# Fitting a minibinder to an I42 family protease inhibitor

The surface this minibinder covers is a stretch of beta strands and neighbouring loops on a bacterial protease inhibitor I42 family protein. It mixes hydrophobic side chains with polar and charged ones, and the 82-residue binder meets it with strands and loops of its own.

Target sequence: MSTTVLSQEEKKAFVLPPIHTKVGEPFSITLEDNPSTGFTQALTKLPAHIALIEDKYFPSSSHLLGAPGTRKFTFVALEKGEGTIAFNSIKFTHPKPTVAPRNPMQERFVIVS

Starting binder: GLSNYDVQAEVPIYDEDGRLLLLVILRPKGKPDPYEERRFYFLFEVEKDENGKNPKIKLIRNLVKDKEIIKRAIEAAREYLQ

Co-folded model of the target and the binder:
Amino acid sequence: MSTTVLSQEEKKAFVLPPIHTKVGEPFSITLEDNPSTGFTQALTKLPAHIALIEDKYFPSSSHLLGAPGTRKFTFVALEKGEGTIAFNSIKFTHPKPTVAPRNPMQERFVIVS
Amino acid sequence: GLSNYDVQAEVPIYDEDGRLLLLVILRPKGKPDPYEERRFYFLFEVEKDENGKNPKIKLIRNLVKDKEIIKRAIEAAREYLQ
């Protein structure tokens, strides 16, 4: 069985399939982002062997219809290993930011070979 | 100091094991767009010293190499933790 890398915890916690990448190879995670809600996607969990190199917002091509855009996070792994990248929706309220509970679409297991 | 970067947020995150992480998000000054094209994320692991005081920070890896922005992020994290 060439695809049985997922642990029992990974099966319970993850809706999305794992990302397979290699040391030095950039990869991206794209999430829906809707500025009209006041919340934006923010990186909130990152394994020590993976570096974030870019966070960029792309408006929807149908922006005139009020559609949400996307936010693309680009990473590179510095060492072999595995771990979870996760995001929360955050609203920059005062005096402290509002952090929404994480949903399953905001978690991604990453396997670096 | 007068840096080119503003602190957009300092966000404490407690993981499932109770470990404190501090997320510092910086943005370039002078950008009026509420959805900035660029954000700089600095995720610090926060460790207490042996007396439970003077918390120490460790930047979890990223590839930002600009010394000014890294310095600003460290400064923001230390100010928040005082």
């Amino acid at each position: 069985m060439s695809t049985t890398v997922l642990s029992q915890e990974e099966k319970k916690a993850f809706v999305l399939p794992p990302i397979h990448t290699k040391v030095g190879e950039p990869f991206s995670i794209t999430l829906e982002d809707n500025p009209s809600t006041g919340f934006t996607q923010a990186l909130t969990k990152l394994p020590a062997h993976i570096a974030l190199i870019e966070d960029k917002y792309f408006p929807s091509s149908s922006h005139l219809l009020g559609a949400p855009g996307t936010r693309k996070f680009t990473f590179v792994a510095l060492e072999k290993g595995e771990g979870t990248i996760a995001f929360n929706s955050i609203k920059f309220t005062h005096p402290k930011p509002t952090v929404a509970p994480r949903n399953p679409m905001q978690e991604r297991f990453v396997i670096v070979s | 100091g007068l840096s080119n970067y503003d602190v957009q947020a300092e966000v404490p995150i407690y993981d499932e094991d109770g470990r404190l992480l501090l997320l510092v998000i910086l943005r370039p000054k002078g950008k009026p767009d509420p959805y900035e094209e660029r954000r700089f994320y600095f995720l610090f692991e926060v460790e207490k010293d042996e007396n439970g005081k003077n918390p120490k920070i460790k930047l979890i890896r990223n590839l930002v190499k600009d010394k000014e922005i890294i310095k600003r992020a460290i400064e923001a994290a230390r100010e928040y933790l005082q």

All structures and binding outcomes here are computed, not measured. Each candidate mutates the reference, meaning the best binder so far, and is compared with it.

## 1. p.Leu43Arg

Leu43, on the binder's third strand, rests against target Lys45. This candidate may well bind far more tightly than the starting design, and it becomes the reference.

The binder shifts, and Arg43 lies against target Leu46 while hydrogen bonding to the backbone of Leu46 and Pro47. Backbone carbonyls accept hydrogen bonds that a leucine side chain cannot donate, which probably explains the gain.

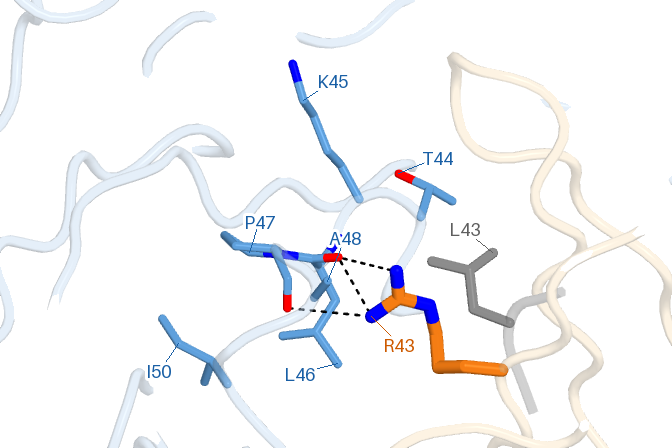
The p.Leu43Arg mutation near Lys45, Leu46 and Pro47, with the old side chain gray, the new one orange and target residues blue. Throughout, dashed lines are the polar contacts of just the one model drawn; the text counts only contacts that most of the models share.

## 2. p.Tyr35Phe and p.Arg39Met

The binder's loop residue Tyr35 touches target Pro35 and Tyr57. Its third-strand Arg39 hydrogen bonds to target Thr40 and the Gln41 backbone, and forms a salt bridge with Asp55 despite the like-charged Arg71 nearby. The predicted verdict on binding: much worse.

No reliable placement emerges for this binder. Methionine cannot reproduce arginine's polar network, a plausible cause, though the lost tyrosine hydroxyl may also matter.

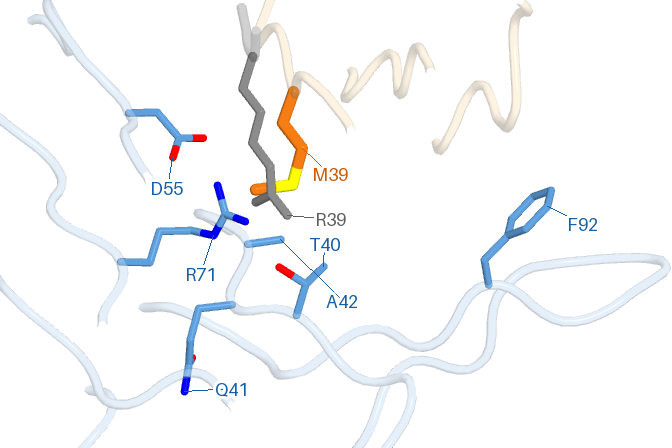
The p.Arg39Met mutation beside target Thr40, Gln41, Asp55 and Arg71.

## 3. p.Ile13Tyr and p.Tyr41Lys

Ile13, on the binder's first strand, touches target Thr44. Tyr41, on its third, nestles against target Leu43, Leu52 and Asp55, hydrogen bonding to Asp55 and the Leu43 backbone. With both mutations, the binder is expected to bind far less avidly than the reference.

The complex is too uncertain to show new contacts. Losing the aromatic ring at 41 or crowding position 13 could be responsible.

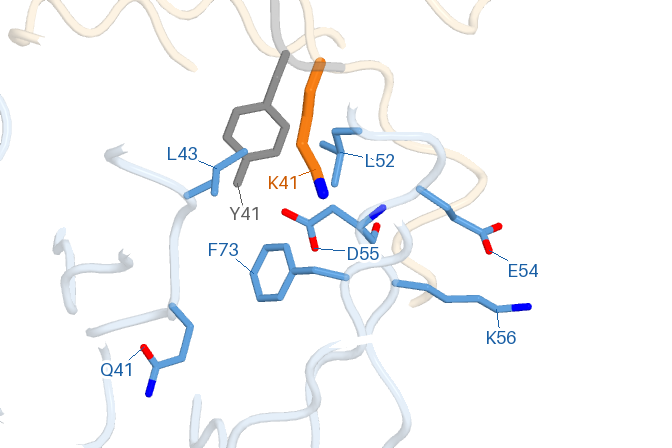
The p.Tyr41Lys mutation, overlaid on the reference pose, near target Leu43, Leu52 and Asp55.

## 4. p.Arg19Tyr and p.Arg39Gln

Arg19, on the binder's second strand, has no lasting target contact, whereas Arg39 engages target Thr40, Gln41 and Asp55. In the prediction, this candidate binds far less tightly than the reference.

Again the binder finds no dependable position. Glutamine is polar but shorter and uncharged, so reach and charge may matter at 39, although this mutation is not tested alone.

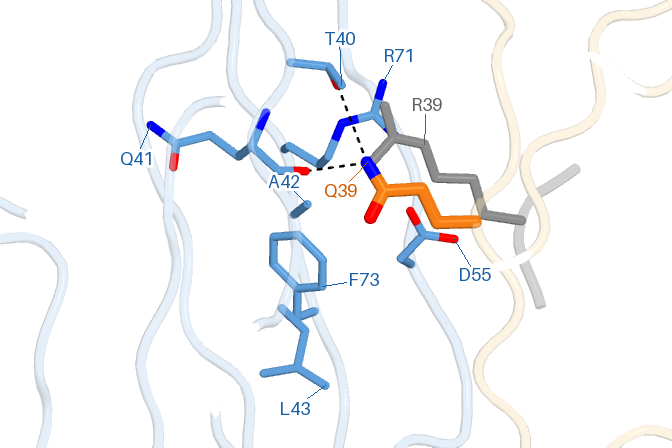
The p.Arg39Gln mutation among target Thr40, Gln41, Asp55 and Arg71.

## 5. p.Tyr14Arg

Tyr14, on the binder's first strand, only grazes target Thr44. The computed verdict on binding: about steady, so the reference stays.

Arg14 finds no consistent partner. Elsewhere, binder Glu16 gains a salt bridge to target Lys45, binder Tyr35 trades target Pro35 for Pro59, and binder Leu23 leaves target Phe92. These changes may roughly cancel.

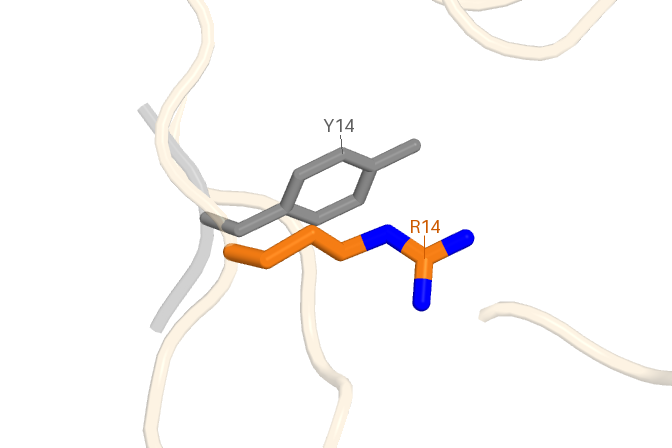
The p.Tyr14Arg mutation, with no target residue close enough to draw.

## 6. p.Gln8Asp

First-strand Gln8 touches target Phe92 in the starting design but has no stable contact in the reference. The mutated binder is predicted to bind more avidly, and Asp8 is carried forward.

Asp8 has no stable contact either, while binder Tyr35 leaves target Pro35 and binder Arg61 loses its hydrogen bond to the target's Ala48 backbone. The contacts do not explain this gain.

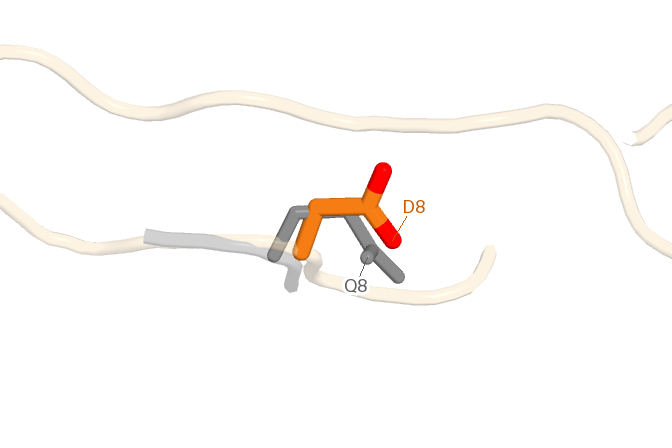
The p.Gln8Asp mutation, with no target residue within drawing range.

## 7. p.Tyr35Glu

The binder's Tyr35 now leans on target Pro59. Taken alone, this mutation is predicted to loosen binding, and it is not kept.

Glu35 still touches Pro59, and binder Pro34 gains contact with target Tyr57. A flexible, charged side chain may cover proline less well than an aromatic ring, at least in this version of the binder.

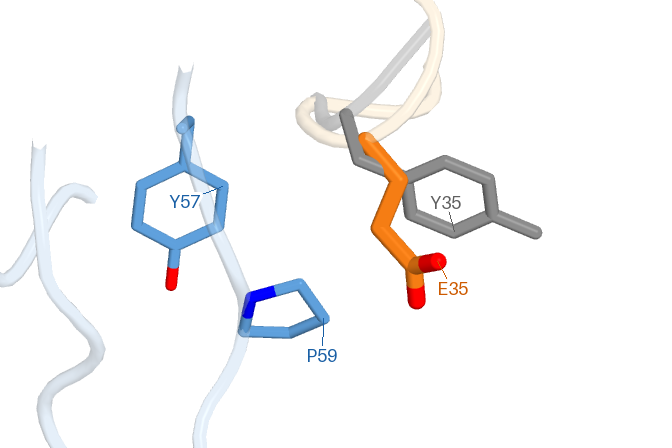
The p.Tyr35Glu mutation beside target Tyr57 and Pro59.

## 8. p.Glu10Gln and p.Tyr35Glu

The same replacement of Tyr35, beside target Pro59, comes with a change to the binder's first-strand Glu10, which has no regular target partner. The modelled verdict on binding: much worse.

Gln10 finds no partner, and Glu35 stays against Pro59. Target Phe92 gains binder Ala9 but loses binder Leu23. The drop exceeds that of p.Tyr35Glu alone, suggesting that neutralising position 10 adds a cost.

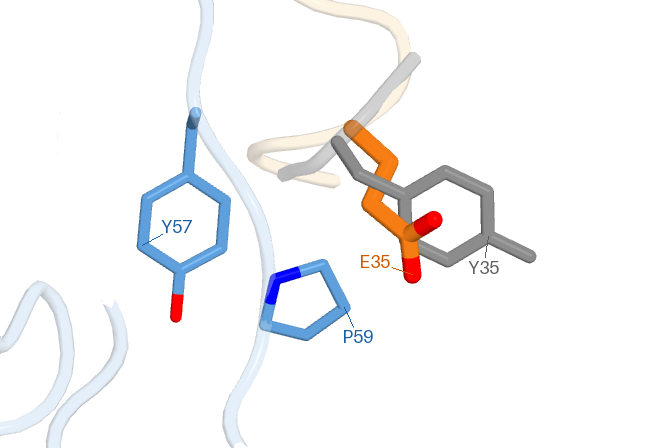
This candidate's p.Tyr35Glu mutation, with target Tyr57 and Pro59.

## 9. p.Pro12Leu and p.Tyr35Glu

Pro12, in the binder's first strand, makes no sustained target contact, while Tyr35 rests on target Pro59. The binder with both mutations is expected to bind more avidly, and it becomes the reference.

Leu12 brushes target Ala42, Leu43, Ile90 and Phe92, and Glu35 adds a backbone hydrogen bond to target Lys56. Binder Glu10 takes over from Val11 against target Phe92 and Pro97. Since p.Tyr35Glu alone is unfavourable, p.Pro12Leu appears to tip the balance, perhaps because removing proline lets the strand settle differently.

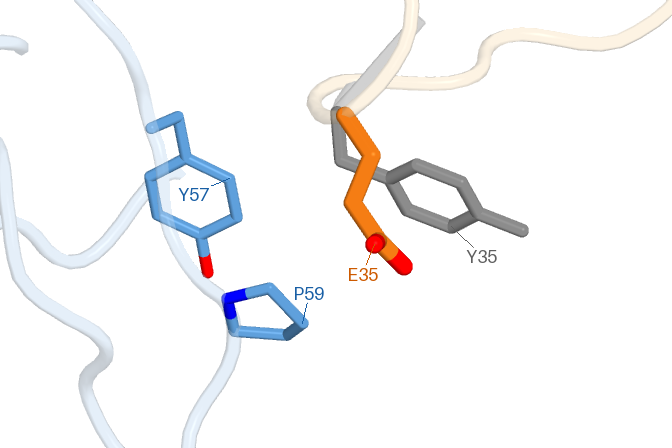
Target Tyr57 and Pro59 next to the binder's p.Tyr35Glu mutation.

## 10. p.Arg61Gln

Arg61, in a binder loop, now lies against target Leu78 and forms a salt bridge with Glu79. On its own, this mutation yields a binder predicted to hold far less tightly than the reference.

Gln61 keeps the Leu78 contact and hydrogen bonds to the target's Ala48 backbone, but the salt bridge goes, and binder Leu63 leaves target Ala51. Losing either the positive charge or that neighbouring packing could account for the drop.

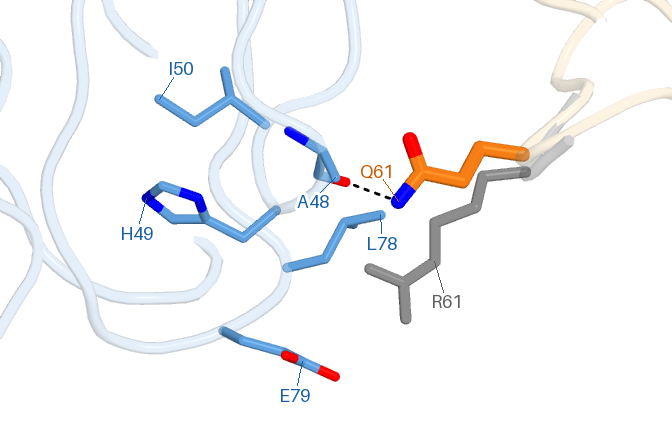
The p.Arg61Gln mutation near target Ala48, Leu78 and Glu79.

## 11. p.Phe44Leu and p.Leu63Asp

The binder's third-strand Phe44 has no persistent target contact, while its loop residue Leu63 sits on target Ala51. The predicted verdict: binding worsens sharply.

Neither new residue engages the target, and the salt bridge from binder Arg61 to target Glu79 is among the losses. Aspartate is probably a poor substitute for leucine beside a small hydrophobic residue, though p.Phe44Leu could also disturb the binder itself.

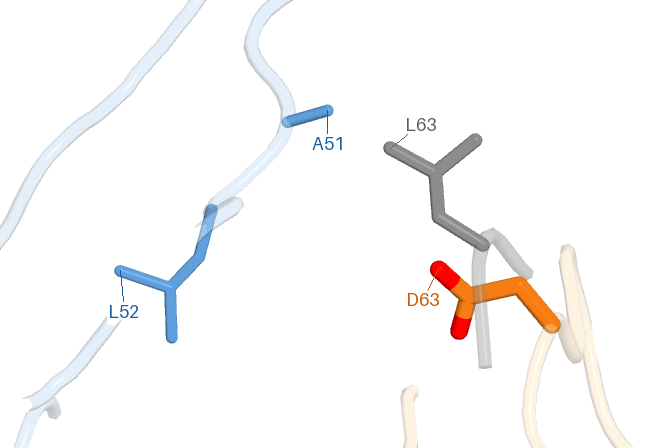
The p.Leu63Asp mutation beside target Ala51 and Leu52.

## 12. p.Leu12Val and p.Leu23Tyr

Binder Leu12 lightly touches the patch around target Ile90 and Phe92, and second-strand Leu23 presses on Phe92. This candidate is expected to bind far less avidly than the reference.

Val12 makes only glancing contacts. Tyr23 meets target Ala42 and hydrogen bonds to Asp55 and the Leu43 backbone, the very bonds that binder Tyr41 now loses. The new tyrosine seems to compete with the existing one, although valine's share is unknown.

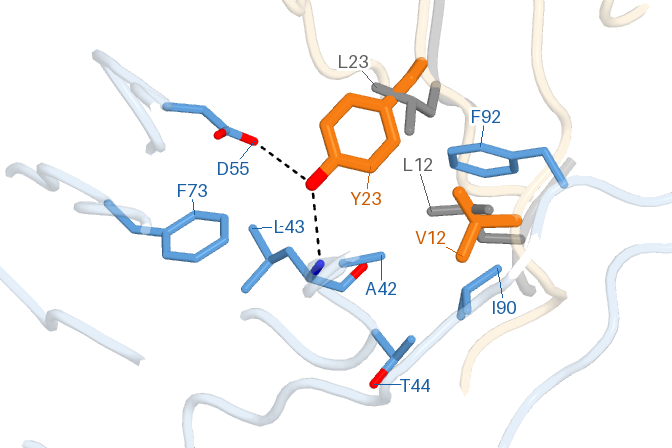
The p.Leu23Tyr and p.Leu12Val mutations among target Ala42, Leu43, Asp55 and Phe92.

## 13. p.Arg43Leu

This mutation restores the starting leucine where binder Arg43 touches target Leu46 and hydrogen bonds to the backbone of Pro47 and Ile50. Taken alone, it is predicted to make binding far weaker.

The binder shifts, and its Leu43 lies along target Thr44, Lys45 and Leu46 without those bonds. Binder Glu10, Leu21 and Leu23 also lose contacts. Hydrophobic packing apparently cannot replace hydrogen bonding here.

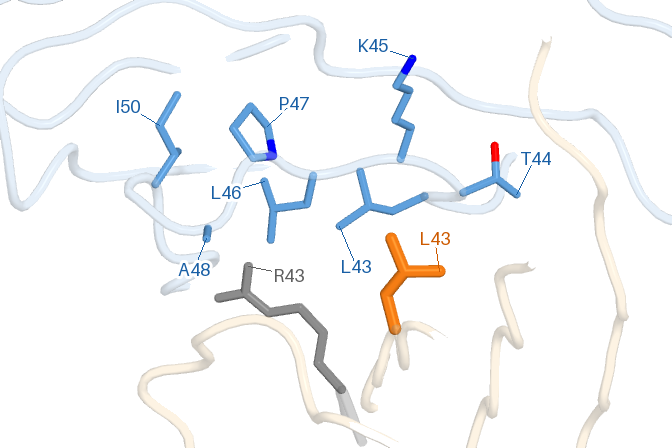
The p.Arg43Leu mutation near target Lys45, Leu46, Pro47 and Ile50.

## 14. p.Arg43Gln and p.Arg61Lys

Binder Arg43 bonds to the target backbone at Pro47 and Ile50, while binder Arg61 meets target Leu78 and Glu79. The computed verdict on binding: improved, and both mutations enter the reference.

Gln43 hydrogen bonds to the target's Leu46 backbone, suggesting that a neutral donor suffices. Lys61 has no settled contact, so the salt bridge is dispensable here, though positive charge may still help. Binder Leu12 and Tyr41 gain packing against target Pro97 and Ala42, respectively. Neither mutation can take sole credit.

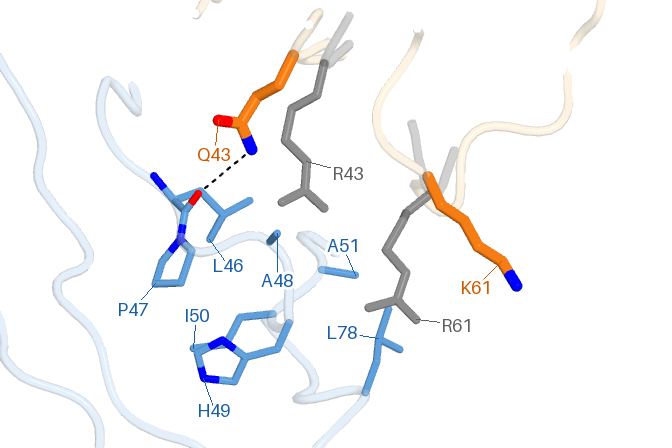
The p.Arg43Gln and p.Arg61Lys mutations near target Leu46, Pro47, Ile50 and Leu78.

## 15. p.Pro34Tyr and p.Tyr41Gln

The binder's loop residue Pro34 touches target Tyr57, and its Tyr41 sits among target Ala42, Leu43, Leu52 and Asp55. With these mutations, the binder is expected to bind far less avidly than the reference.

Tyr34 reaches target Pro35 as well as Tyr57. Gln41 keeps the backbone hydrogen bond to Leu43 but loses Ala42 and Asp55. The missing ring and hydroxyl are a likely cause, with the caveat that position 34 changes too.

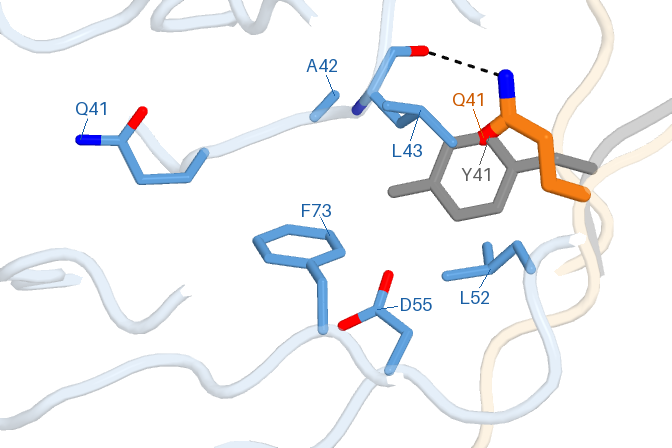
The p.Tyr41Gln mutation among target Ala42, Leu43, Leu52 and Asp55.

## 16. p.Arg39His and p.Gln43Glu

Binder Arg39 ties together target Thr40, Gln41 and Asp55, while binder Gln43 bonds to the target's Leu46 backbone. As modelled, this candidate binds far less tightly than the reference.

His39 hydrogen bonds to target Asp55 and Arg71 but gives up Thr40, Gln41 and the salt bridge. Glu43, whose carboxylate cannot donate a hydrogen bond, merely skims Leu46. Binder Tyr41 also loses its bond to Asp55. Either mutation could be costly.

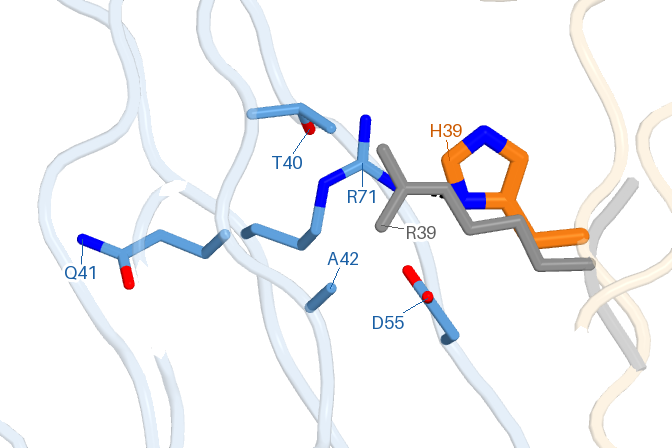
The p.Arg39His mutation beside target Thr40, Gln41, Asp55 and Arg71.

## What this target wants from a binder

The best design is candidate 14, which differs from the start by p.Gln8Asp, p.Pro12Leu, p.Tyr35Glu, p.Leu43Gln and p.Arg61Lys. It is predicted to bind far better than the starting binder, with a confidently modelled interface.

Final binder: GLSNYDVDAEVLIYDEDGRLLLLVILRPKGKPDPEEERRFYFQFEVEKDENGKNPKIKLIKNLVKDKEIIKRAIEAAREYLQ

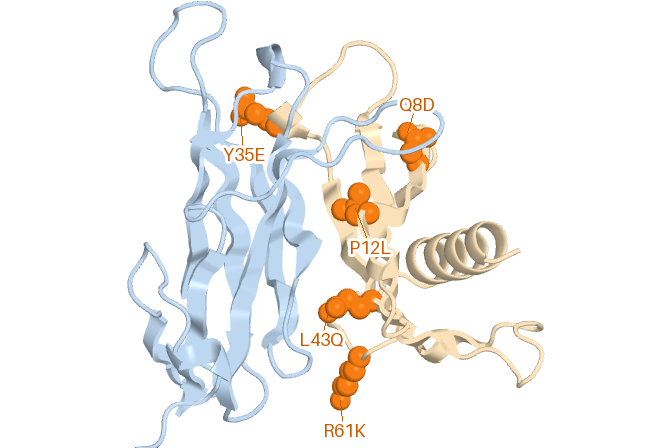
The whole final complex, with the target pale blue, the binder pale orange and side chains that differ from the start as orange spheres.

The predictions favour an interface centred on the binder's third strand. The clearest preference is at position 43, for a hydrogen bond donor such as glutamine or arginine facing the target backbone around Leu46. Binder Arg39 offers a long, positive side chain to target Thr40, Gln41 and Asp55, and binder Tyr41 combines aromatic packing with hydrogen bonding. Every candidate replacing Arg39 or Tyr41 fares much worse, although each carries a second mutation.

Around this centre, the favoured binder keeps hydrophobic side chains: Leu12 on target Pro97, Ile13 and Leu21 on target Thr44, Leu23 and Ile25 on target Phe92, and Leu63 on target Ala51. It also retains Glu10 and a positive charge at 61, while Glu35 is favoured only alongside Leu12.

The predictions argue directly against leucine at binder position 43 and glutamine at 61. More tentatively, they discourage acidic residues at 43 or 63, and a tyrosine at 23 that competes for the partners of Tyr41.